# Designing a nanobody against a MarR family regulator

The target is a MarR family winged helix-turn-helix transcriptional regulator from Brevundimonas sp.

Target sequence: MSIETELRADVAPVSAGRRRDAVLAALEIFRALDVGITTNNIVTFLYLCENEGISVTELAALAGLNPATASRSIRSLAAPGARWSLPPHLGLIEVLGYGASRNSKTLRLTPLGVEVRDRVNALIEQGVRIES

Starting nanobody, numbered sequentially along its chain: DVQLQASGGGSVQAGGSLRLSCVASQNISRFKFMGWYRQVPGSQRERVALIKGDDADYAGSVEGRFTISRDNAKNSIYLQMNNLKPEDSAVYYCRAIGLRSYWGQGTQVTVSS

Predicted complex (target, then binder):
């Protein structure tokens, strides 16, 4: 019987807790895109998942990255055909208004980016407690 | 969770002024950025102004006419809009940006020529 549930009666109980296998499975989704994917690639991608429409500068600030590291990490998320993109060209994000003023360059997820976001979310929602 | 309530919209003649307010239900110091966006029907929301600490950044179309400010004690941000033009007519939304974004309900600004 959960005692803490009654203190939070206005919030429905979560059915199952997350488990470490879900974290590993989510990281393996990212590694399947590129085995050398960095933590900064993953973190900046995940911030954008929750904050579409922000600029590269804003995303860098959210992730707490210096400008050079941020630029490289964020640009590596872009598709291989974009002039802005850097290797390994993960194809997860795109920029709108490239070539316009700094204030008009905003970031959104590509269709692949949305698929990756949804796969990661599904793993987290399907997590079950480790019994032993 | 976080709720943002925007207010201060209205109708004014071109050249006039309005002041928008956005009050957060939690301490706004927890957010990396706060700011204002606007949207006309049929278009995407466009960034008008963002503030991080004391550093403000503006869209070119409003620079010199609009001023964003924050008051941490009142959990509020403001947008002072001077020398309004008909093209400033839009629904204005406040936004708080952190681990995720929160949006306020829009407030309509209408500028008559």
């Amino acid at each position: 019987m959960s005692i803490e549930t009654e203190l939070r009666a206005d919030v429905a109980p979560v059915s199952a807790g997350r488990r470490r296998d879900a974290v590993l499975a989510a990281l393996e989704i990212f590694r399947a895109l590129d085995v050398g994917i960095t933590t900064n690639n993953i973190v900046t991608f995940l911030y954008l998942c929750e904050n579409e429409g922000i600029s590269v500068t804003e995303l860098a600030a959210l992730a707490g990255l210096n400008p050079a590291t941020a630029s490289r990490s964020i640009r590596s998320l872009a598709a291989p055909g974009a002039r802005w993109s850097l290797p390994p060209h993960l194809g997860l994000i795109e920029v709108l208004g490239y070539g316009a003023s700094r204030n008009s360059k905003t970031l959104r997820l590509t269709p692949l980016g949305v698929e990756v976001r949804d796969r990661v979310n599904a793993l987290i929602e399907q997590g079950v407690r480790i019994e032993s | 969770d976080v709720q943002l309530q925007a207010s201060g919209g209205g109708s004014v003649q071109a050249g006039g002024s309005l002041r928008l307010s956005c009050v957060a239900s939690q301490n706004i110091s927890r957010f990396k950025f706060m700011g204002w966006y606007r949207q006309v029907p049929g278009s995407q929301r466009e960034r008008v102004a963002l503030i991080k600490g004391d550093d403000a950044d503006y869209a070119g179309s409003v620079e010199g006419r609009f001023t964003i400010s924050r008051d941490n004690a009142k959990n509020s941000i403001y947008l002072q809009m001077n020398n309004l033009k008909p093209e400033d007519s839009a629904v204005y939304y406040c936004r708080a940006i952190g681990l995720r974004s929160y949006w306020g309900q829009g407030t309509q600004v209408t500028v008559s020529s």

All structures and binding outcomes here are computational predictions, not assay results.

## Trial 1

The starting nanobody is our first template. Its R100, in CDR3, rests against target E50. Would changing R to K at position 100 improve predicted binding?

Result: No, it's a lateral change, and the template stays. K100 keeps that contact, suggesting that either positive side chain suits the acidic neighbour.

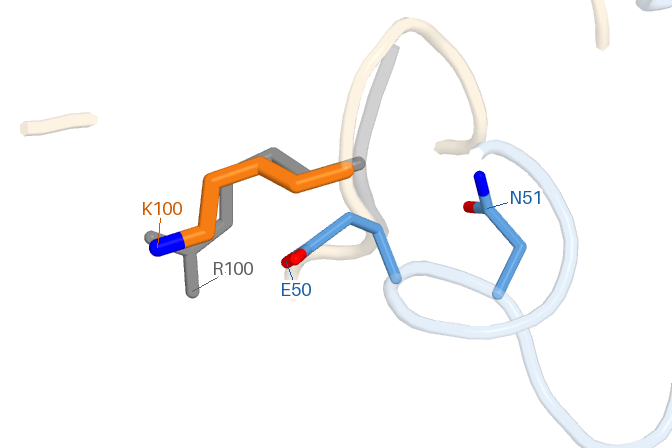
R to K at position 100, with the old side chain gray, the new one orange, and target E50 and N51 blue. Throughout, dashed lines are the polar contacts of just the one model drawn; a bond that most other predictions lack is treated as absent in the text.

## Trial 2

In CDR3, R95 hydrogen-bonds to the backbone of target loop residue E52. Does R to Y at position 95 lose affinity?

Result: Yes, predicted affinity falls sharply. No reliable binding pose emerges, perhaps because a rigid ring cannot reproduce arginine's reach to that backbone.

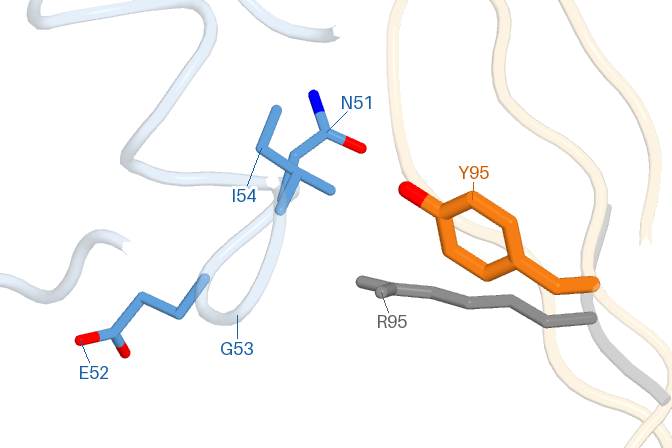
R to Y at position 95, beside target N51, E52, G53 and I54.

## Trial 3

In CDR2, L50 lies against target E58, and D57 grazes target N103. Can L to D at position 50, with D to E at position 57, out-bind the template?

Result: No, it is predicted to fall short. E57 makes only faint contact, while D50 puts negative charge beside target E58. Repulsion is plausible, though neither replacement is tested alone.

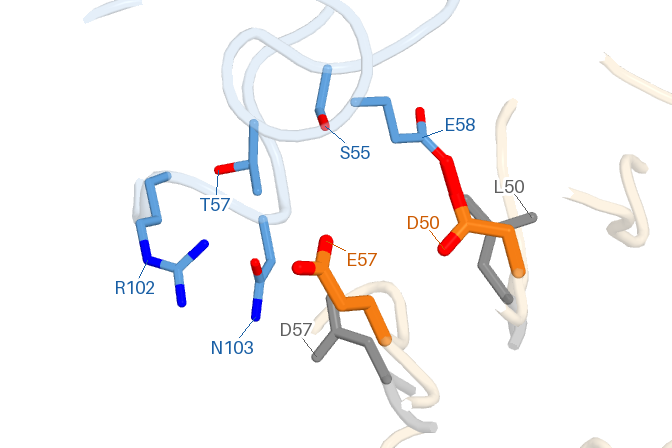
L to D at position 50 and D to E at position 57, near target S55, T57, E58 and N103.

## Trial 4

F33, in CDR1, sits against target helix residues E58 and A61. Would F to M at position 33 improve our hit?

Result: No, it's a predicted setback. M33 keeps target E58 but trades A61 for L62. A flat ring may cover this helix better than a flexible chain.

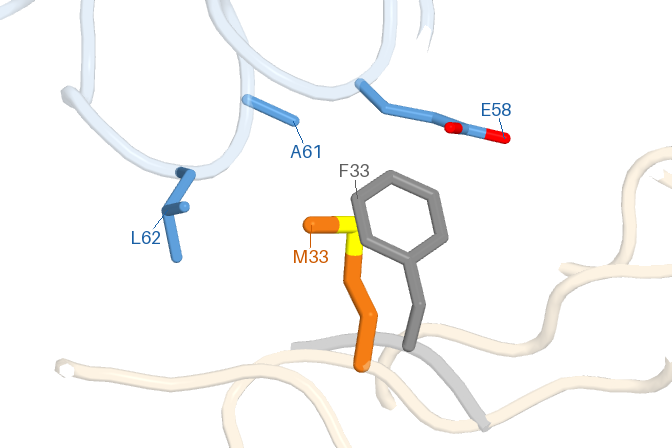
F to M at position 33, with target E58, A61 and L62.

## Trial 5

Y58, in CDR2, only brushes target N103. Does Y to S at position 58 cost affinity?

Result: No, predicted affinity is about the same, and the template stays. S58 has no lasting target contact, so the ring appears dispensable.

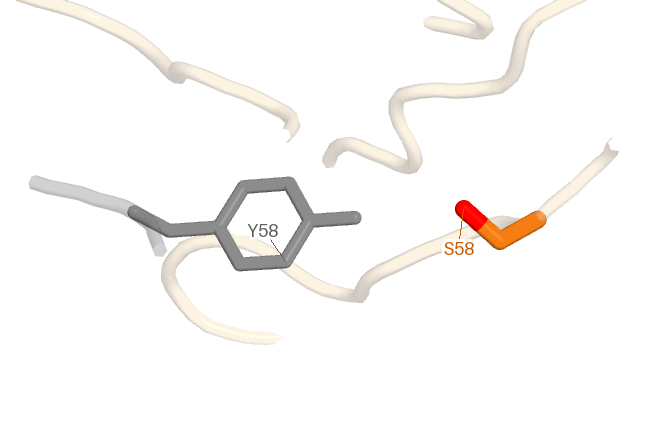
Y to S at position 58, with the old binder laid onto the new pose.

## Trial 6

Binder L50 leans on target E58. Can a variant with L to V at position 50 out-bind the template?

Result: Yes, by a wide predicted margin, and it becomes the template. V50 still meets E58, while framework Y37 gains a hydrogen bond to the backbone of target G53, and framework R47 contacts target T106. The shorter side chain may let the framework settle closer.

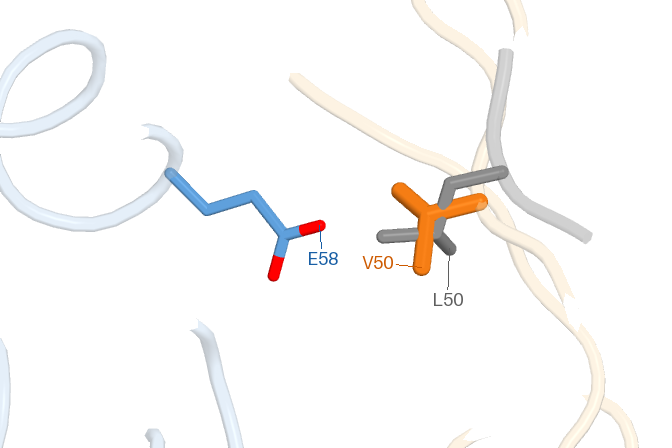
L to V at position 50, beside target E58.

## Trial 7

The backbone of G98, in CDR3, hydrogen-bonds to target N51. Would G to N at position 98 improve on the template?

Result: No, predicted binding weakens. N98 only skims target N51 and L62, and the backbone bond shifts to binder L99. Binder Y37 loses its bond to target G53. Adding a side chain probably displaces the loop.

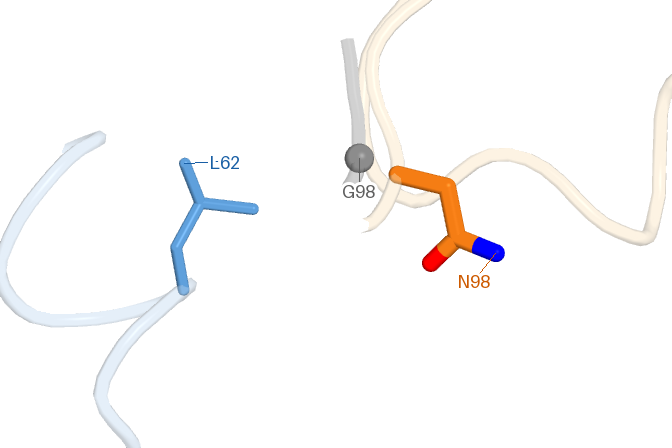
G to N at position 98, near target L62.

## Trial 8

Binder R95 lies along target N51 and bonds to the E52 backbone. Does R to Q at position 95 lose affinity?

Result: Yes, the predicted loss is large. The binder cannot be placed with confidence. Glutamine can donate hydrogen bonds, so arginine's length or charge seems to matter.

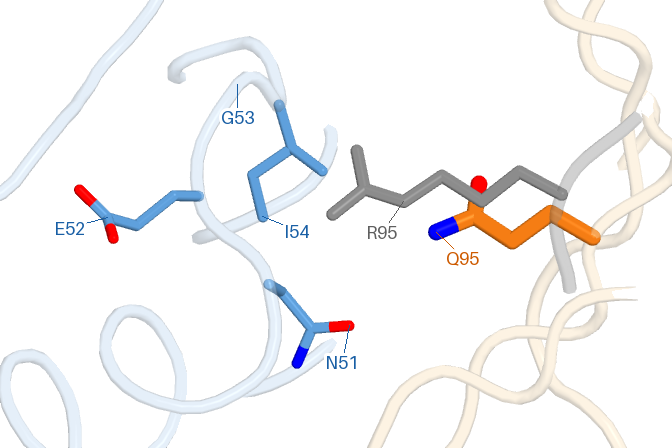
R to Q at position 95, with target N51, E52, G53 and I54.

## Trial 9

Binder D57 sits near the like-charged target E58, and L99, in CDR3, touches target Y47. Can D to F at position 57, with L to F at position 99, out-bind the template?

Result: No, it falls short in the prediction. F57 meets target N103, and F99 retains target Y47. These contacts do not explain the decline, and either replacement could be responsible.

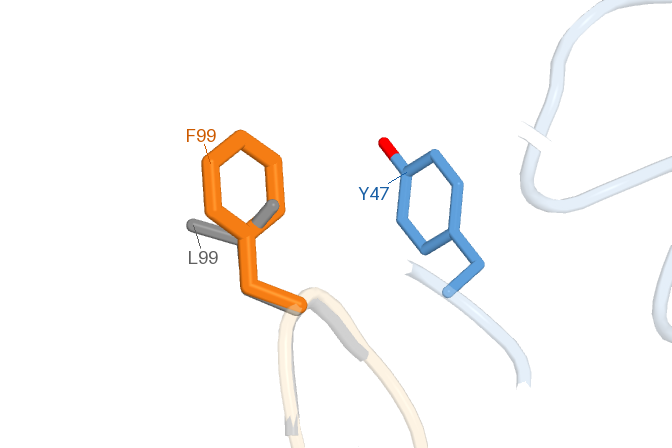
L to F at position 99, beside target Y47.

## Trial 10

Binder Y58 makes glancing contact with target N103. Would Y to P at position 58 give us a better hit?

Result: Yes, a predicted improvement, and this is the new template. P58 has no stable target contact, but framework Q44 now meets target L96, and binder D57 no longer sits near the charge of target E58. Proline may act indirectly by reshaping the backbone.

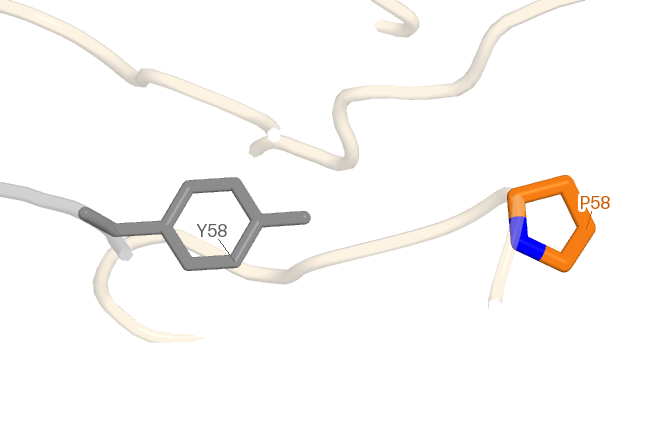
Y to P at position 58, with the old binder superimposed on the new pose.

## Trial 11

Binder V50 rests on target E58. Does V to R at position 50 give up affinity?

Result: Yes, much predicted affinity is lost. R50 forms a salt bridge with E58, yet framework contacts with target G53, L96 and T106 disappear. Its bulk probably costs more than the charge pairing returns.

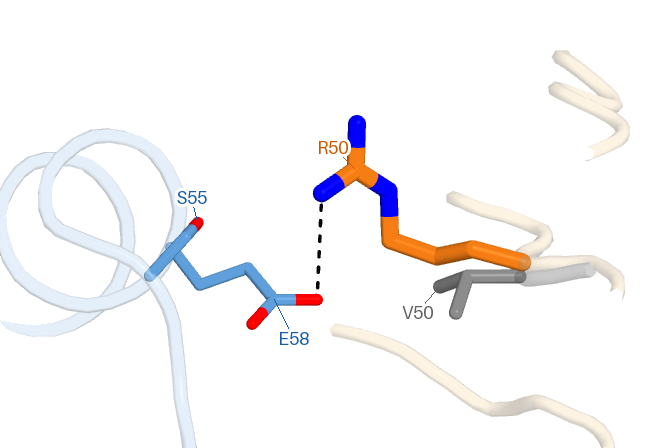
V to R at position 50, near target S55 and E58, with the old binder laid onto the new pose.

## Trial 12

I97, in CDR3, nestles against target I54 and L62. Can I to L at position 97 beat the template?

Result: No, its predicted binding falls far short. L97 keeps I54 but loses L62, and the framework lets go of target G53 and L96. Both side chains are hydrophobic, so branching shape likely decides the fit.

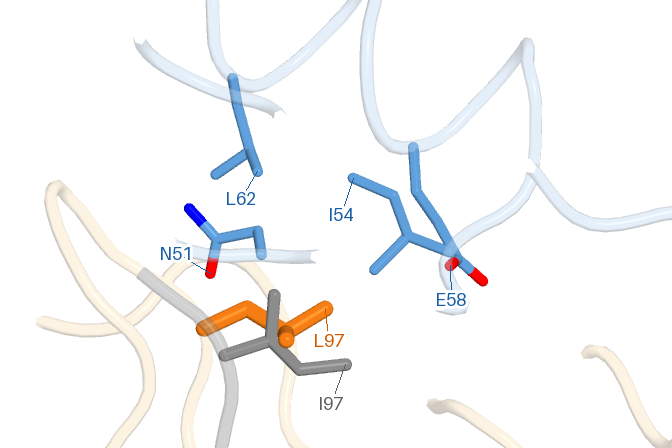
I to L at position 97, among target N51, I54, E58 and L62.

## Trial 13

With V50 against target E58, would restoring the binder's original residue, V to L at position 50, improve the template?

Result: No, it's a large predicted setback. L50 still touches E58, but binder I97 loses target I54. This supports the inference that position 50 needs a compact side chain.

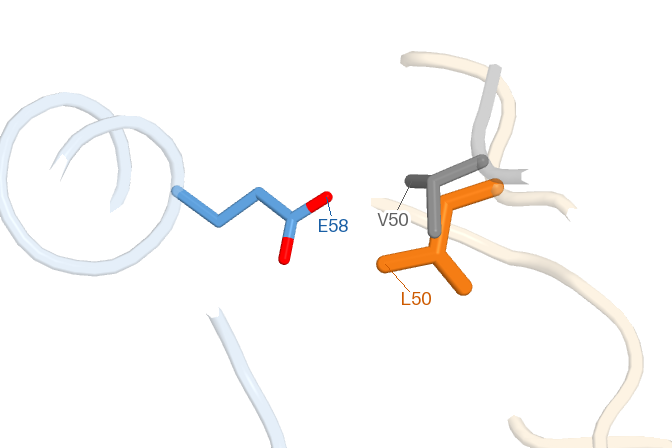
V to L at position 50, beside target E58.

## Trial 14

S101, in CDR3, pairs backbones with target E50 and hydrogen-bonds to target N51 through both backbone and side chain. Does S to Y at position 101 lose affinity?

Result: Yes, predicted affinity drops steeply. The pose becomes uncertain, likely because the ring cannot fit where serine bonds at close range.

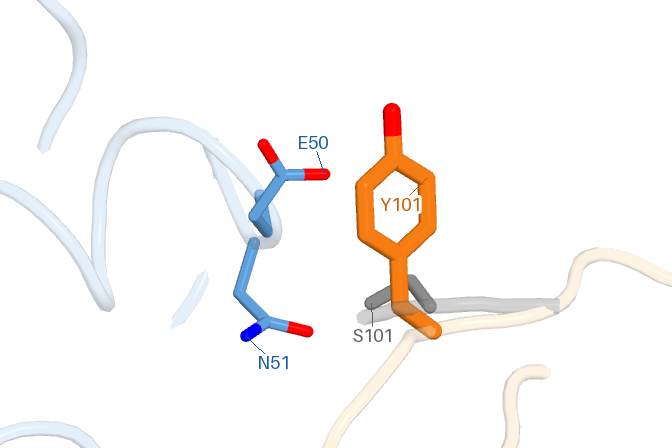
S to Y at position 101, laid onto the earlier pose beside target E50 and N51.

## Trial 15

K32, in CDR1, contacts target A61 and L62, while binder I97 contacts target I54 and L62. Can K to N at position 32, with I to L at position 97, out-bind the template?

Result: No, it is predicted to do far worse. No dependable pose is found. L97 was already damaging alone, so the effect of N32 remains unknown.

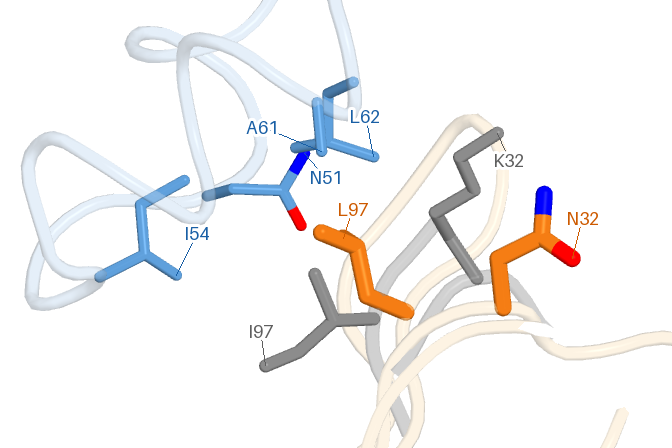
K to N at position 32 and I to L at position 97, laid onto the earlier pose near target N51, I54, A61 and L62.

## Trial 16

Binder G98 bonds through its backbone to target N51. Would G to Y at position 98 improve our hit?

Result: No, it's a major predicted setback. Y98 loses that bond and merely grazes target L62, while binder I97 leaves target I54. As with asparagine, the loop seems to need glycine's small size or flexibility.

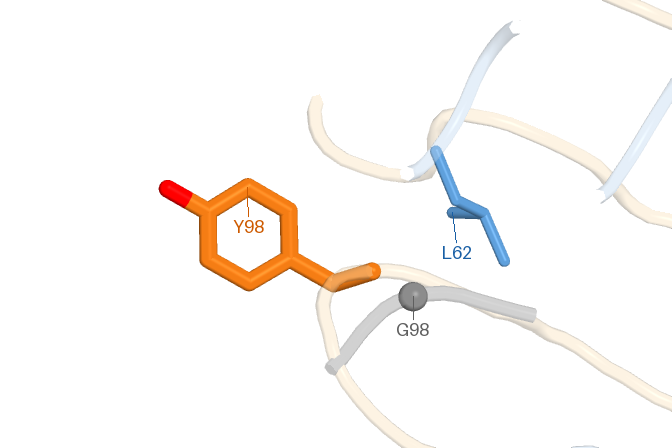
G to Y at position 98, near target L62.

## Trial 17

A56, in CDR2, has no persistent target contact, while binder L99 rests on target Y47. Does A to G at position 56, with L to R at position 99, lose affinity?

Result: No, it gains predicted affinity and becomes the template. G56 has no lasting contact either, and R99 lightly touches target Y47, E50 and N51. Added flexibility or positive charge near E50 might help, but the contacts give no clear explanation, and neither replacement can be credited alone.

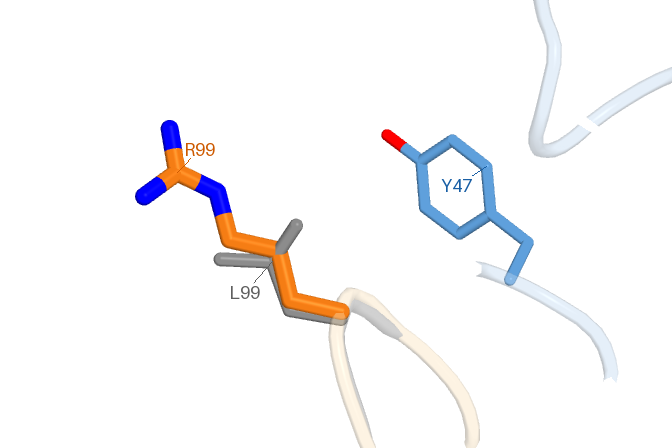
L to R at position 99, beside target Y47.

## Trial 18

Binder S101 hydrogen-bonds to target E50 and N51. Can a variant with S to I at position 101 out-bind the template?

Result: No, it falls far short in predicted binding. It has no convincing pose. Isoleucine lacks the hydroxyl and, like tyrosine, probably crowds the site.

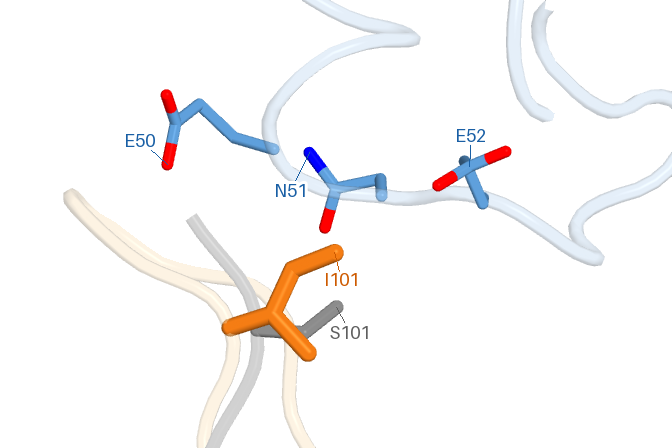
S to I at position 101, laid onto the earlier pose beside target E50, N51 and E52.

## What this target wants

The best design comes from trial 17. It carries L to V at position 50, A to G at position 56, Y to P at position 58 and L to R at position 99. It is predicted to bind far better than the start, with a confidently modelled interface.

Final sequence: DVQLQASGGGSVQAGGSLRLSCVASQNISRFKFMGWYRQVPGSQRERVAVIKGDDGDPAGSVEGRFTISRDNAKNSIYLQMNNLKPEDSAVYYCRAIGRRSYWGQGTQVTVSS

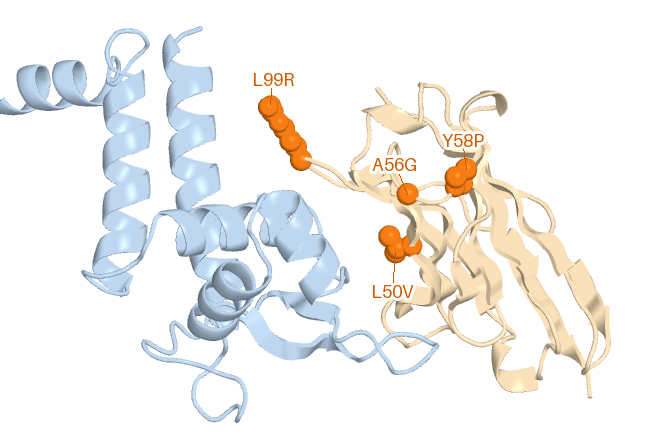
The final complex, with the target pale blue, the binder pale orange and side chains that differ from the start as orange spheres.

The predictions favor a CDR3 fitted closely to the target's E50 to I54 stretch: long, positive R95, beta-branched I97 reaching across to target L62, glycine at 98, and small, hydrogen-bonding S101. Position 100 accepts R or K.

Against the target helix bearing E58, A61 and L62, they favor aromatic F33 and compact, nonpolar V50. Binder K32 and framework Y37, Q44, E46 and R47 extend the interface, though none is tested alone. At the margins, they favor P58 and the pairing of G56 with R99.

They argue against bulk at binder positions 50, 98 and 101, and against reshaping 95 or 97. On this surface, even a new salt bridge appears unable to make up for a poorer fit.